# Substitutions in a minibinder against a Chryseobacterium TonB C-terminal domain-containing protein

The target was a TonB C-terminal domain-containing protein from Chryseobacterium.

Target sequence: MSYAQLEVLAGHPRGQSFYVGGINALQKDMIQIVKNKELLPCARTDEKYHVKILINADATIKYVKDFDTVNINKNKCAFDYSRKIIPALKRWIPAREGDKYIGAIAEFEIDPFFLYYSKEDPKDNKSTGPMFKKGIKNFTYEMRKIAEKHAHKNEDKVSFITFCINEEGVMVDFNVEGDYSESEKKNIINDLYKIKDTWEPRIFNGIPVRSTIKQVLRQKFAPELEKDYIDFYKQNL

Starting binder sequence: MFTKKDLKEMEKILEKIYKILGPIYERVKKLFKKTGGKNKKAEKILKRIEKILKNIEMDLDEAEFLVNNQE

Predicted complex (target, then binder):
Amino acid sequence: MSYAQLEVLAGHPRGQSFYVGGINALQKDMIQIVKNKELLPCARTDEKYHVKILINADATIKYVKDFDTVNINKNKCAFDYSRKIIPALKRWIPAREGDKYIGAIAEFEIDPFFLYYSKEDPKDNKSTGPMFKKGIKNFTYEMRKIAEKHAHKNEDKVSFITFCINEEGVMVDFNVEGDYSESEKKNIINDLYKIKDTWEPRIFNGIPVRSTIKQVLRQKFAPELEKDYIDFYKQNL
Amino acid sequence: MFTKKDLKEMEKILEKIYKILGPIYERVKKLFKKTGGKNKKAEKILKRIEKILKNIEMDLDEAEFLVNNQE
């Protein structure tokens, strides 16, 4: 007889929810728990924590150990929220294969800002933005100009930037991913800071909130039409 | 709300557009070069196709932004 857990699914099979009533009911229960426990809002509105739990065949739960202590410390309030909320959640559903219950990993996000500021019925929430004040097409056009200025000819890996739009609609915290030198990354970031136009920030139930943007850097356009057509056509034969 | 499924459908539409316009564009480009760049109707057709493709790609850039940032 083995005392080790030998059979755990990486997730519930397609079509099976891990919580009674699915994600919508889970969110409603968490909102109610925040109210019942009188949890305070987090100082940072963008704190989030990604939870992994094992839901055993008997519907008991165990935390999956999180070794990313840097992320936990950065999002300490959201992590603490998760540890106060999860024990009060009671409506877990074990995974099934045929007639047999089996352990499975469930994953979901704790967003303390959302949980604290949501209406009792999440369908009553109002959320807008973020939106570039000159429109998204103008923003992506500016991104193409920057990508072309810093063109990279010998790489087929995806390049992108990430940044935050703060509560005032200002772009901050740029990070560049791609096959660029550190000097080129700094030059790209300097060009990004030259964009003086601002955003309408995300507004959740009347409250401006920080949000994160991911933008792909694309360099090539119509000048390679013949090559793009031939390569594209061959891929689809 | 614009989804990943919608983005894939738009990419398939762009694929079909390239399959139709690519051969036409290349034939017109060859004609334009063969005439030493003097065929003004060929020139207008090339410029119009390029503008159409640029506009489609700008629309796709916007769609990609929305898909990537709906959270």

All structures were predicted, and every binding outcome was computed from them rather than measured.

## Phe65Gly

When Phe65Gly was tried in the starting binder, predicted binding dropped sharply. Phe65, on the binder's second helix, had rested against a hydrophobic patch formed by target Ile136, Phe139, Trp199 and Ile213. With glycine, the binder could not be placed reliably. Glycine has no side chain to cover that patch and also weakens helices, so both effects probably contributed. The starting design remained the current lead.

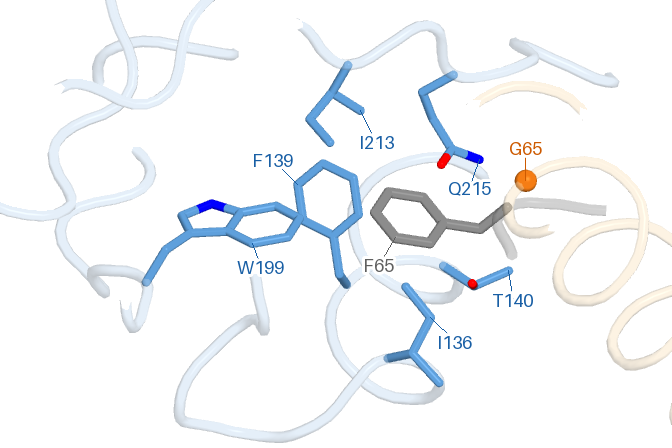
Binder Phe65Gly near target Ile136, Phe139, Trp199 and Ile213, with the old side chain in gray, the new residue in orange and target residues in blue. The close-ups each come from a single predicted structure, whose polar contacts are dashed; some don't hold up in repeat predictions, and the text doesn't count them.

## Glu50Tyr

Following Glu50Tyr, the target was predicted to be bound better than by the current lead. Neither residue made a consistent target contact from this second-helix position, but the binder shifted. On its first helix, Leu21 and Tyr25 gained contact with target Phe221, while Tyr18 moved from target Leu225 to Arg218. The benefit may have come indirectly from this new seating. The variant became the current lead.

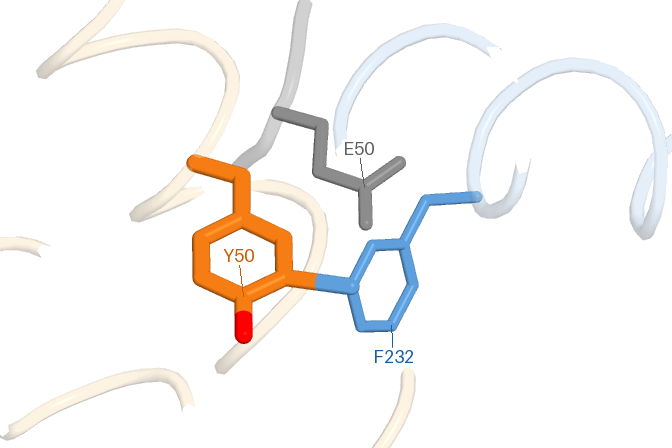
Binder Glu50Tyr with target Phe232.

## Asn69Arg

The binder bearing Asn69Arg fell far short of the current lead in the prediction. Asn69, at the end of the second helix, had touched target Ile213 and hydrogen-bonded to the backbone of Lys214, both in a strand. The arginine variant had no dependable binding arrangement. Arginine can donate hydrogen bonds, but it was probably too long to reproduce the geometry of the short amide. It was not kept.

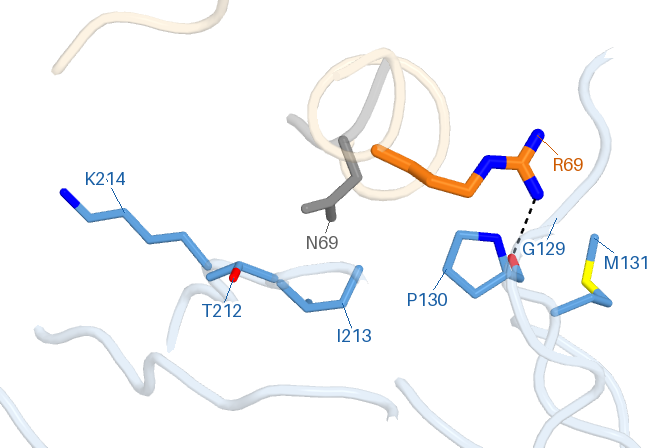
Binder Asn69Arg near target Thr212, Ile213 and Lys214.

## Phe65Gly in the Tyr50 background

Binding was evaluated for Phe65Gly in the current lead, and the substitution hurt predicted binding severely. The ring had still been lying against target Ile136, Phe139, Trp199 and Ile213, and its removal again left the binder's placement uncertain. The seating gained with Tyr50 evidently could not compensate, and Phe65 stayed.

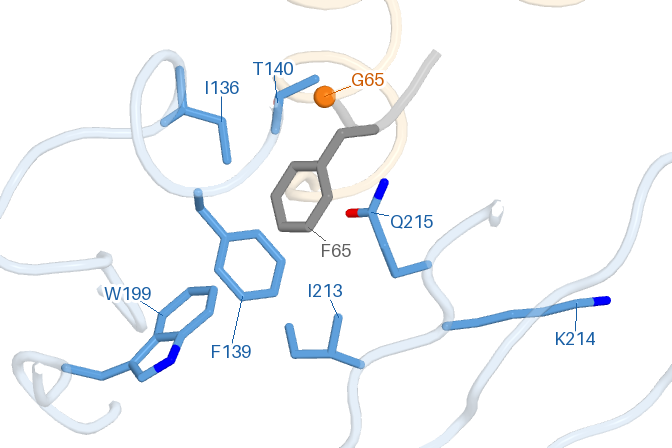
Binder Phe65Gly in the Tyr50 background, near target Ile136, Phe139, Trp199 and Ile213.

## Glu62Tyr

With Glu62Tyr, the binder's modelled hold on the target loosened. Tyrosine touched target Ile136 and Lys137, as glutamate had from this second-helix position, but the binder moved. Its Tyr18 lost target Arg218, and its Leu21 and Tyr25 lost Phe221. New contacts from binder Leu14, Glu43 and Leu46 to target Phe221, Asn236 and Phe232, respectively, did not make up the difference. A bulky, neutral ring probably suited the neighborhood of Lys137 less well than an acid. Glu62 was retained.

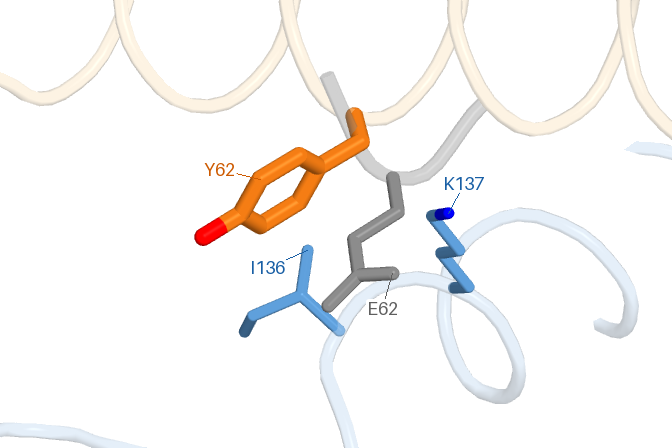
Binder Glu62Tyr with target Ile136 and Lys137.

## Asp61His

Asp61His destabilized the predicted complex. Asp61, on the second helix, had touched target Thr140 and formed a salt bridge with Arg144. Histidine kept the Thr140 contact and reached Arg218, but the bridge disappeared, as did another between binder Lys54 and target Glu226. The likely cost was the loss of these charge pairs, since a largely neutral histidine is a poor replacement for a carboxylate beside arginine. The current lead stood.

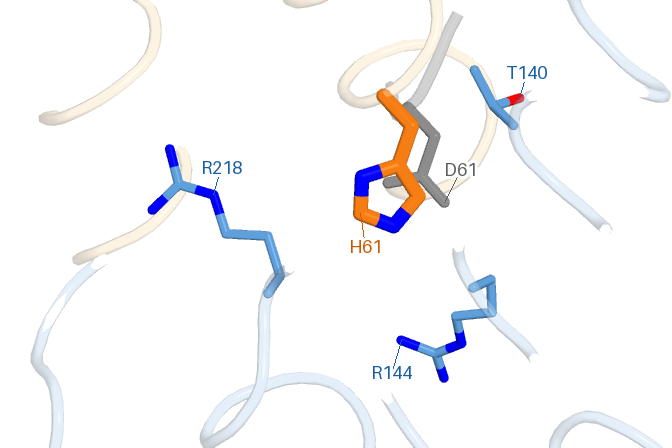
Binder Asp61His with target Thr140, Arg144 and Arg218.

## Asn69Phe

Asn69Phe was tried next, and computed binding dropped steeply. No reliable placement emerged, so new contacts could not be assigned. Phenylalanine might seem a good partner for target Ile213, but its side chain cannot supply the hydrogen bond that asparagine had made to the Lys214 backbone. That was a plausible reason for the loss, and the variant was set aside.

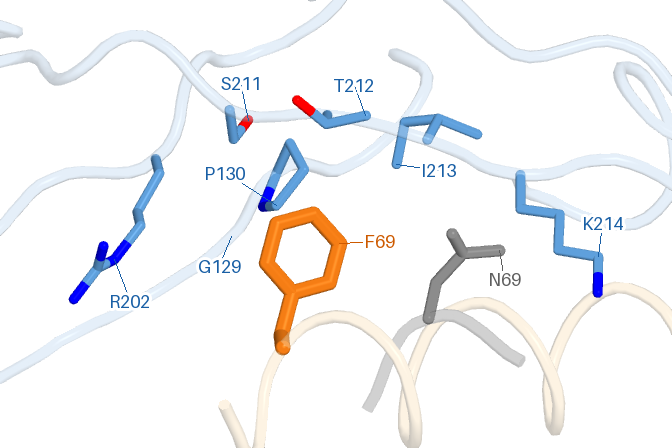
Binder Asn69Phe, with the variant laid onto the earlier design's pose, near target Thr212, Ile213 and Lys214.

## Tyr50Val

Following Tyr50Val, the target was expected to be bound about as well as by the current lead. Whereas tyrosine had lacked a consistent partner, valine touched target Asp228, Tyr229 and Phe232. Binder Lys47 and Lys51 gained contacts with target Tyr233, and Leu53 with Leu225, while binder Tyr25 lost Phe221. Because valine served about equally well, the earlier gain at position 50 may have owed more to replacing glutamate with a less polar residue than to the ring itself. Tyr50 was carried forward.

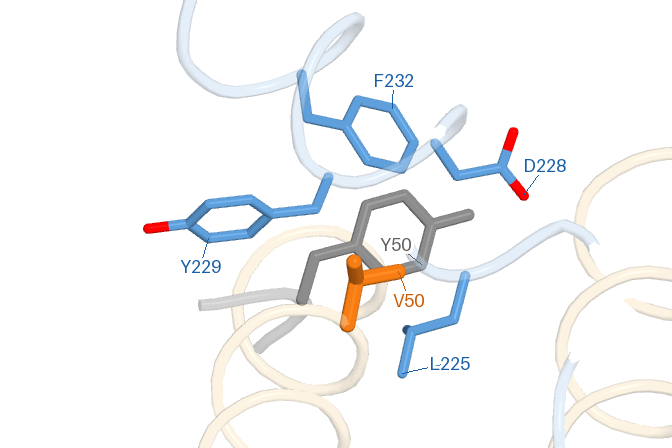
Binder Tyr50Val with target Leu225, Asp228, Tyr229 and Phe232.

## Asn69Val

The binder bearing Asn69Val underperformed the current lead by a wide predicted margin, and its position on the target was unresolved. Valine is close to asparagine in size, so excess bulk could not readily explain all the losses here. Taken with arginine and phenylalanine, it suggested that the site needed a short polar group placed to hydrogen-bond with the backbone of target Lys214. Asn69 stayed.

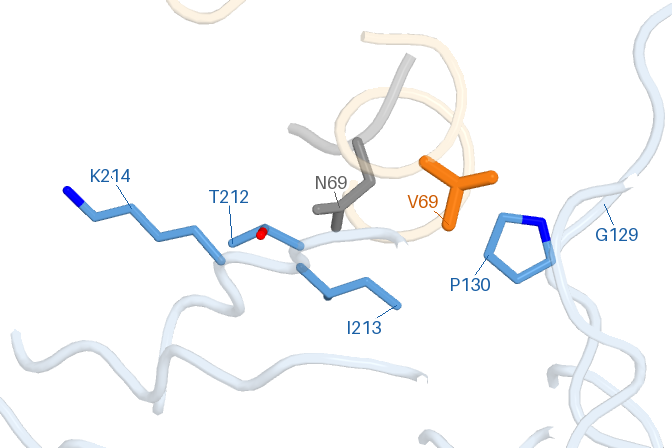
Binder Asn69Val near target Thr212, Ile213 and Lys214.

## Glu62Asp

Glu62Asp neither helped nor hurt computed binding appreciably. Aspartate kept the contacts with target Ile136 and Lys137, adding a salt bridge to Lys137 and a hydrogen bond to Thr140. Binder Leu66 also reached Ile136, but Lys47 lost target Phe232 and Asp61 lost its close packing with Arg144. These changes may have offset one another. Either acid appeared to suit this position better than tyrosine, and the current lead kept Glu62.

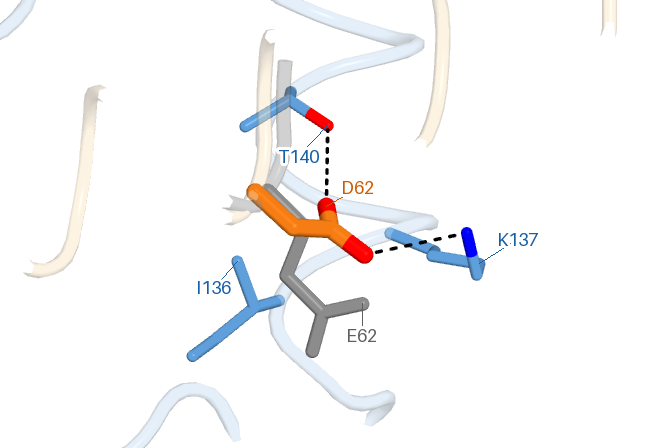
Binder Glu62Asp with target Ile136, Lys137 and Thr140.

## Leu21Met

With Leu21Met, the predicted hold on the target tightened. Both residues reached from the first helix to Phe221, in a target loop, so the contacts alone did not explain the gain. Methionine's flexible, unbranched chain and polarizable sulfur may have fitted the aromatic ring more closely. This variant became the current lead.

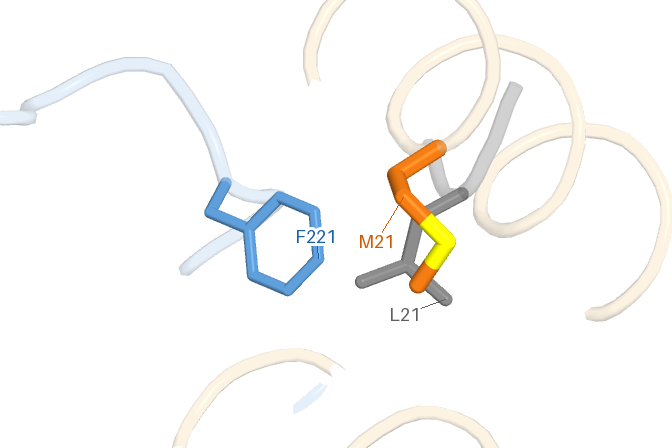
Binder Leu21Met with target Phe221.

## Tyr18Trp

Tyr18Trp made the modelled complex less stable. Tyr18, on the first helix, had lain against target Arg218, and tryptophan kept that contact while adding Phe221. The extra contact therefore gave no account of the decline. The larger ring may have fitted awkwardly against this loop, or the tyrosine hydroxyl may have been useful. Tyr18 was retained.

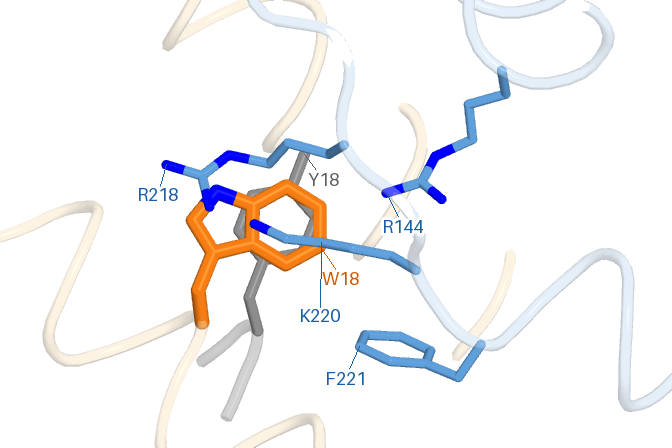
Binder Tyr18Trp with target Arg144, Arg218, Lys220 and Phe221.

## Gly37Arg

When Gly37Arg was tried, predicted binding held roughly steady. Position 37 lay in the loop between the binder's helices, and neither residue made lasting contact with the target. The added charge probably stayed in solvent, where it had little effect on the interface. The substitution was not adopted.

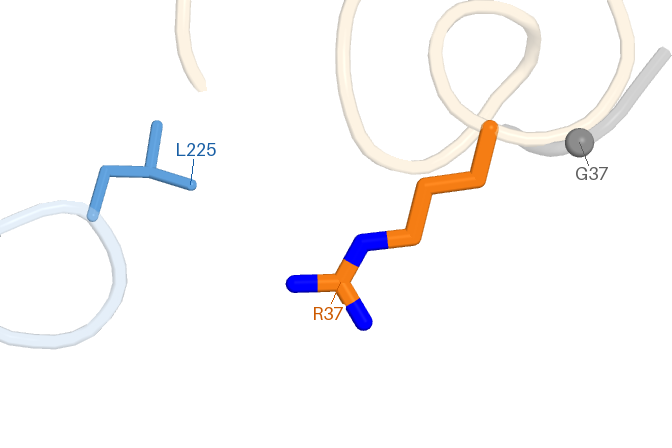
Binder Gly37Arg, with the old binder laid onto the new pose, and target Leu225.

## Lys47Gln

Following Lys47Gln, the target was predicted to be bound about as well as by the current lead. Lys47, on the second helix, had touched target Tyr229, Phe232 and Tyr233, with a backbone hydrogen bond to Tyr229. Glutamine kept only the side-by-side contact with Tyr229. This suggested that lysine's charge and its other contacts had contributed little. The current lead was unchanged.

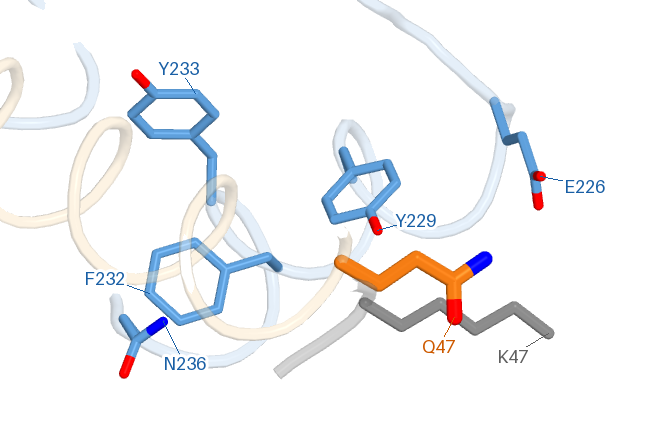
Binder Lys47Gln near target Tyr229, Phe232 and Tyr233.

## Lys47Tyr

The binder bearing Lys47Tyr outperformed the current lead in the prediction. Tyrosine exchanged lysine's contacts with target Tyr229 and Phe232 for Ile230 and Lys234, while keeping Tyr233. The binder also shifted: its Val28 met target Leu225 and its Lys29 met Glu224 and Tyr229, while Tyr50 lost a contact it had by then made with Tyr229. A broad ring probably covered this largely hydrophobic helix face better than lysine or glutamine, and the closer approach of the binder's first helix may have helped too. The variant became the current lead.

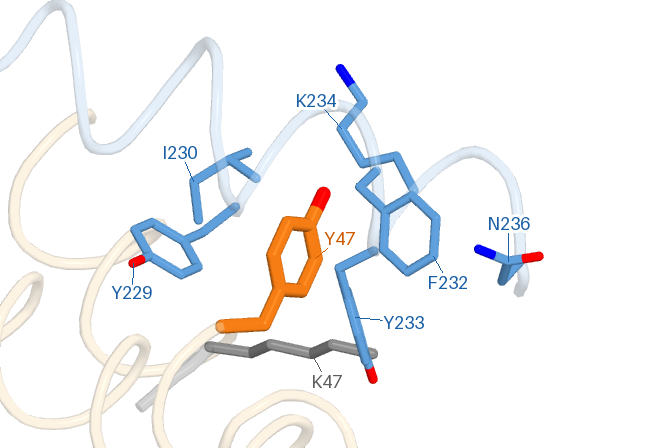
Binder Lys47Tyr with target Tyr229, Ile230, Phe232, Tyr233 and Lys234.

## Gly22Lys

Binding was evaluated for Gly22Lys, which hurt it according to the prediction. Gly22, on the first helix, had only grazed target Phe221, whereas lysine lay against the ring. Binder Tyr47 gained target Tyr229, but Tyr25, Val28 and Lys29 all lost Leu225. The long side chain may have wedged the first helix away from the target where glycine had allowed it to sit close. Gly22 was kept.

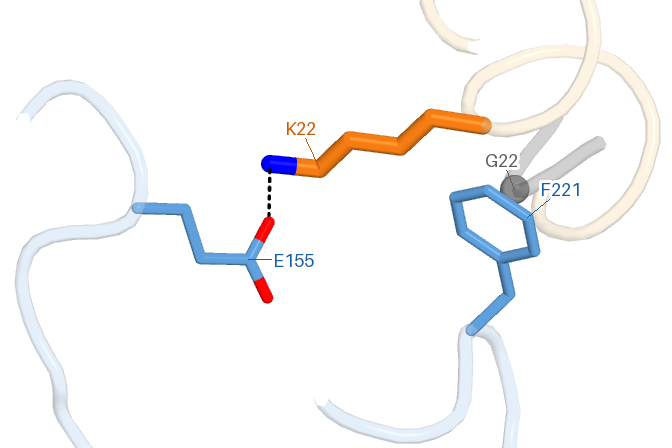
Binder Gly22Lys with target Glu155 and Phe221.

## The final design

The best design combined Glu50Tyr, Leu21Met and Lys47Tyr. It was predicted to bind far better than the starting binder, and its interface was modelled with confidence.

Final binder sequence: MFTKKDLKEMEKILEKIYKIMGPIYERVKKLFKKTGGKNKKAEKILYRIYKILKNIEMDLDEAEFLVNNQE

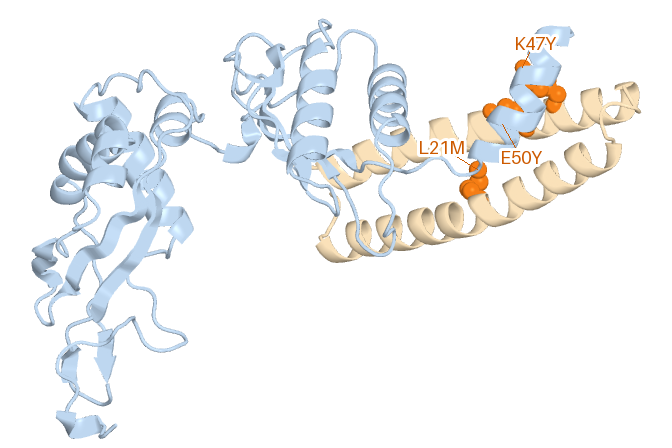
The whole final complex, with the target in pale blue, the binder in pale orange and side chains that differ from the start as orange spheres.

## What the predictions favored against this target

The predictions depended most on the end of the binder's second helix. They favored a large hydrophobic side chain, Phe65, against target Ile136, Phe139, Trp199 and Ile213, and the short amide of Asn69 at the Lys214 backbone. Nearby, they favored acids facing the target's basic residues: Asp61 at Arg144, and glutamate or aspartate at position 62 beside Lys137. Binder Glu57, Asp59 and Glu64 also formed salt bridges, with target Arg144, Lys137 and Arg218 respectively, but were never varied.

The predicted gains came around target Phe221 and the helix that followed it. Methionine at binder position 21 suited Phe221, with Tyr18 and Tyr25 alongside it and glycine at 22 apparently leaving room. Tyr47 suited target Ile230, Tyr233 and Lys234. At position 50, tyrosine was preferred to glutamate and valine did about as well; in the final model, Tyr50 touched target Leu225 and Ile230 and hydrogen-bonded to Glu226.

The predictions argued against glycine at binder position 65, arginine or hydrophobic residues at 69, replacing the acids at 61 and 62 with rings, and adding bulk at 18 or 22. Extra contacts alone were an unreliable guide, since several variants gained them with no predicted benefit.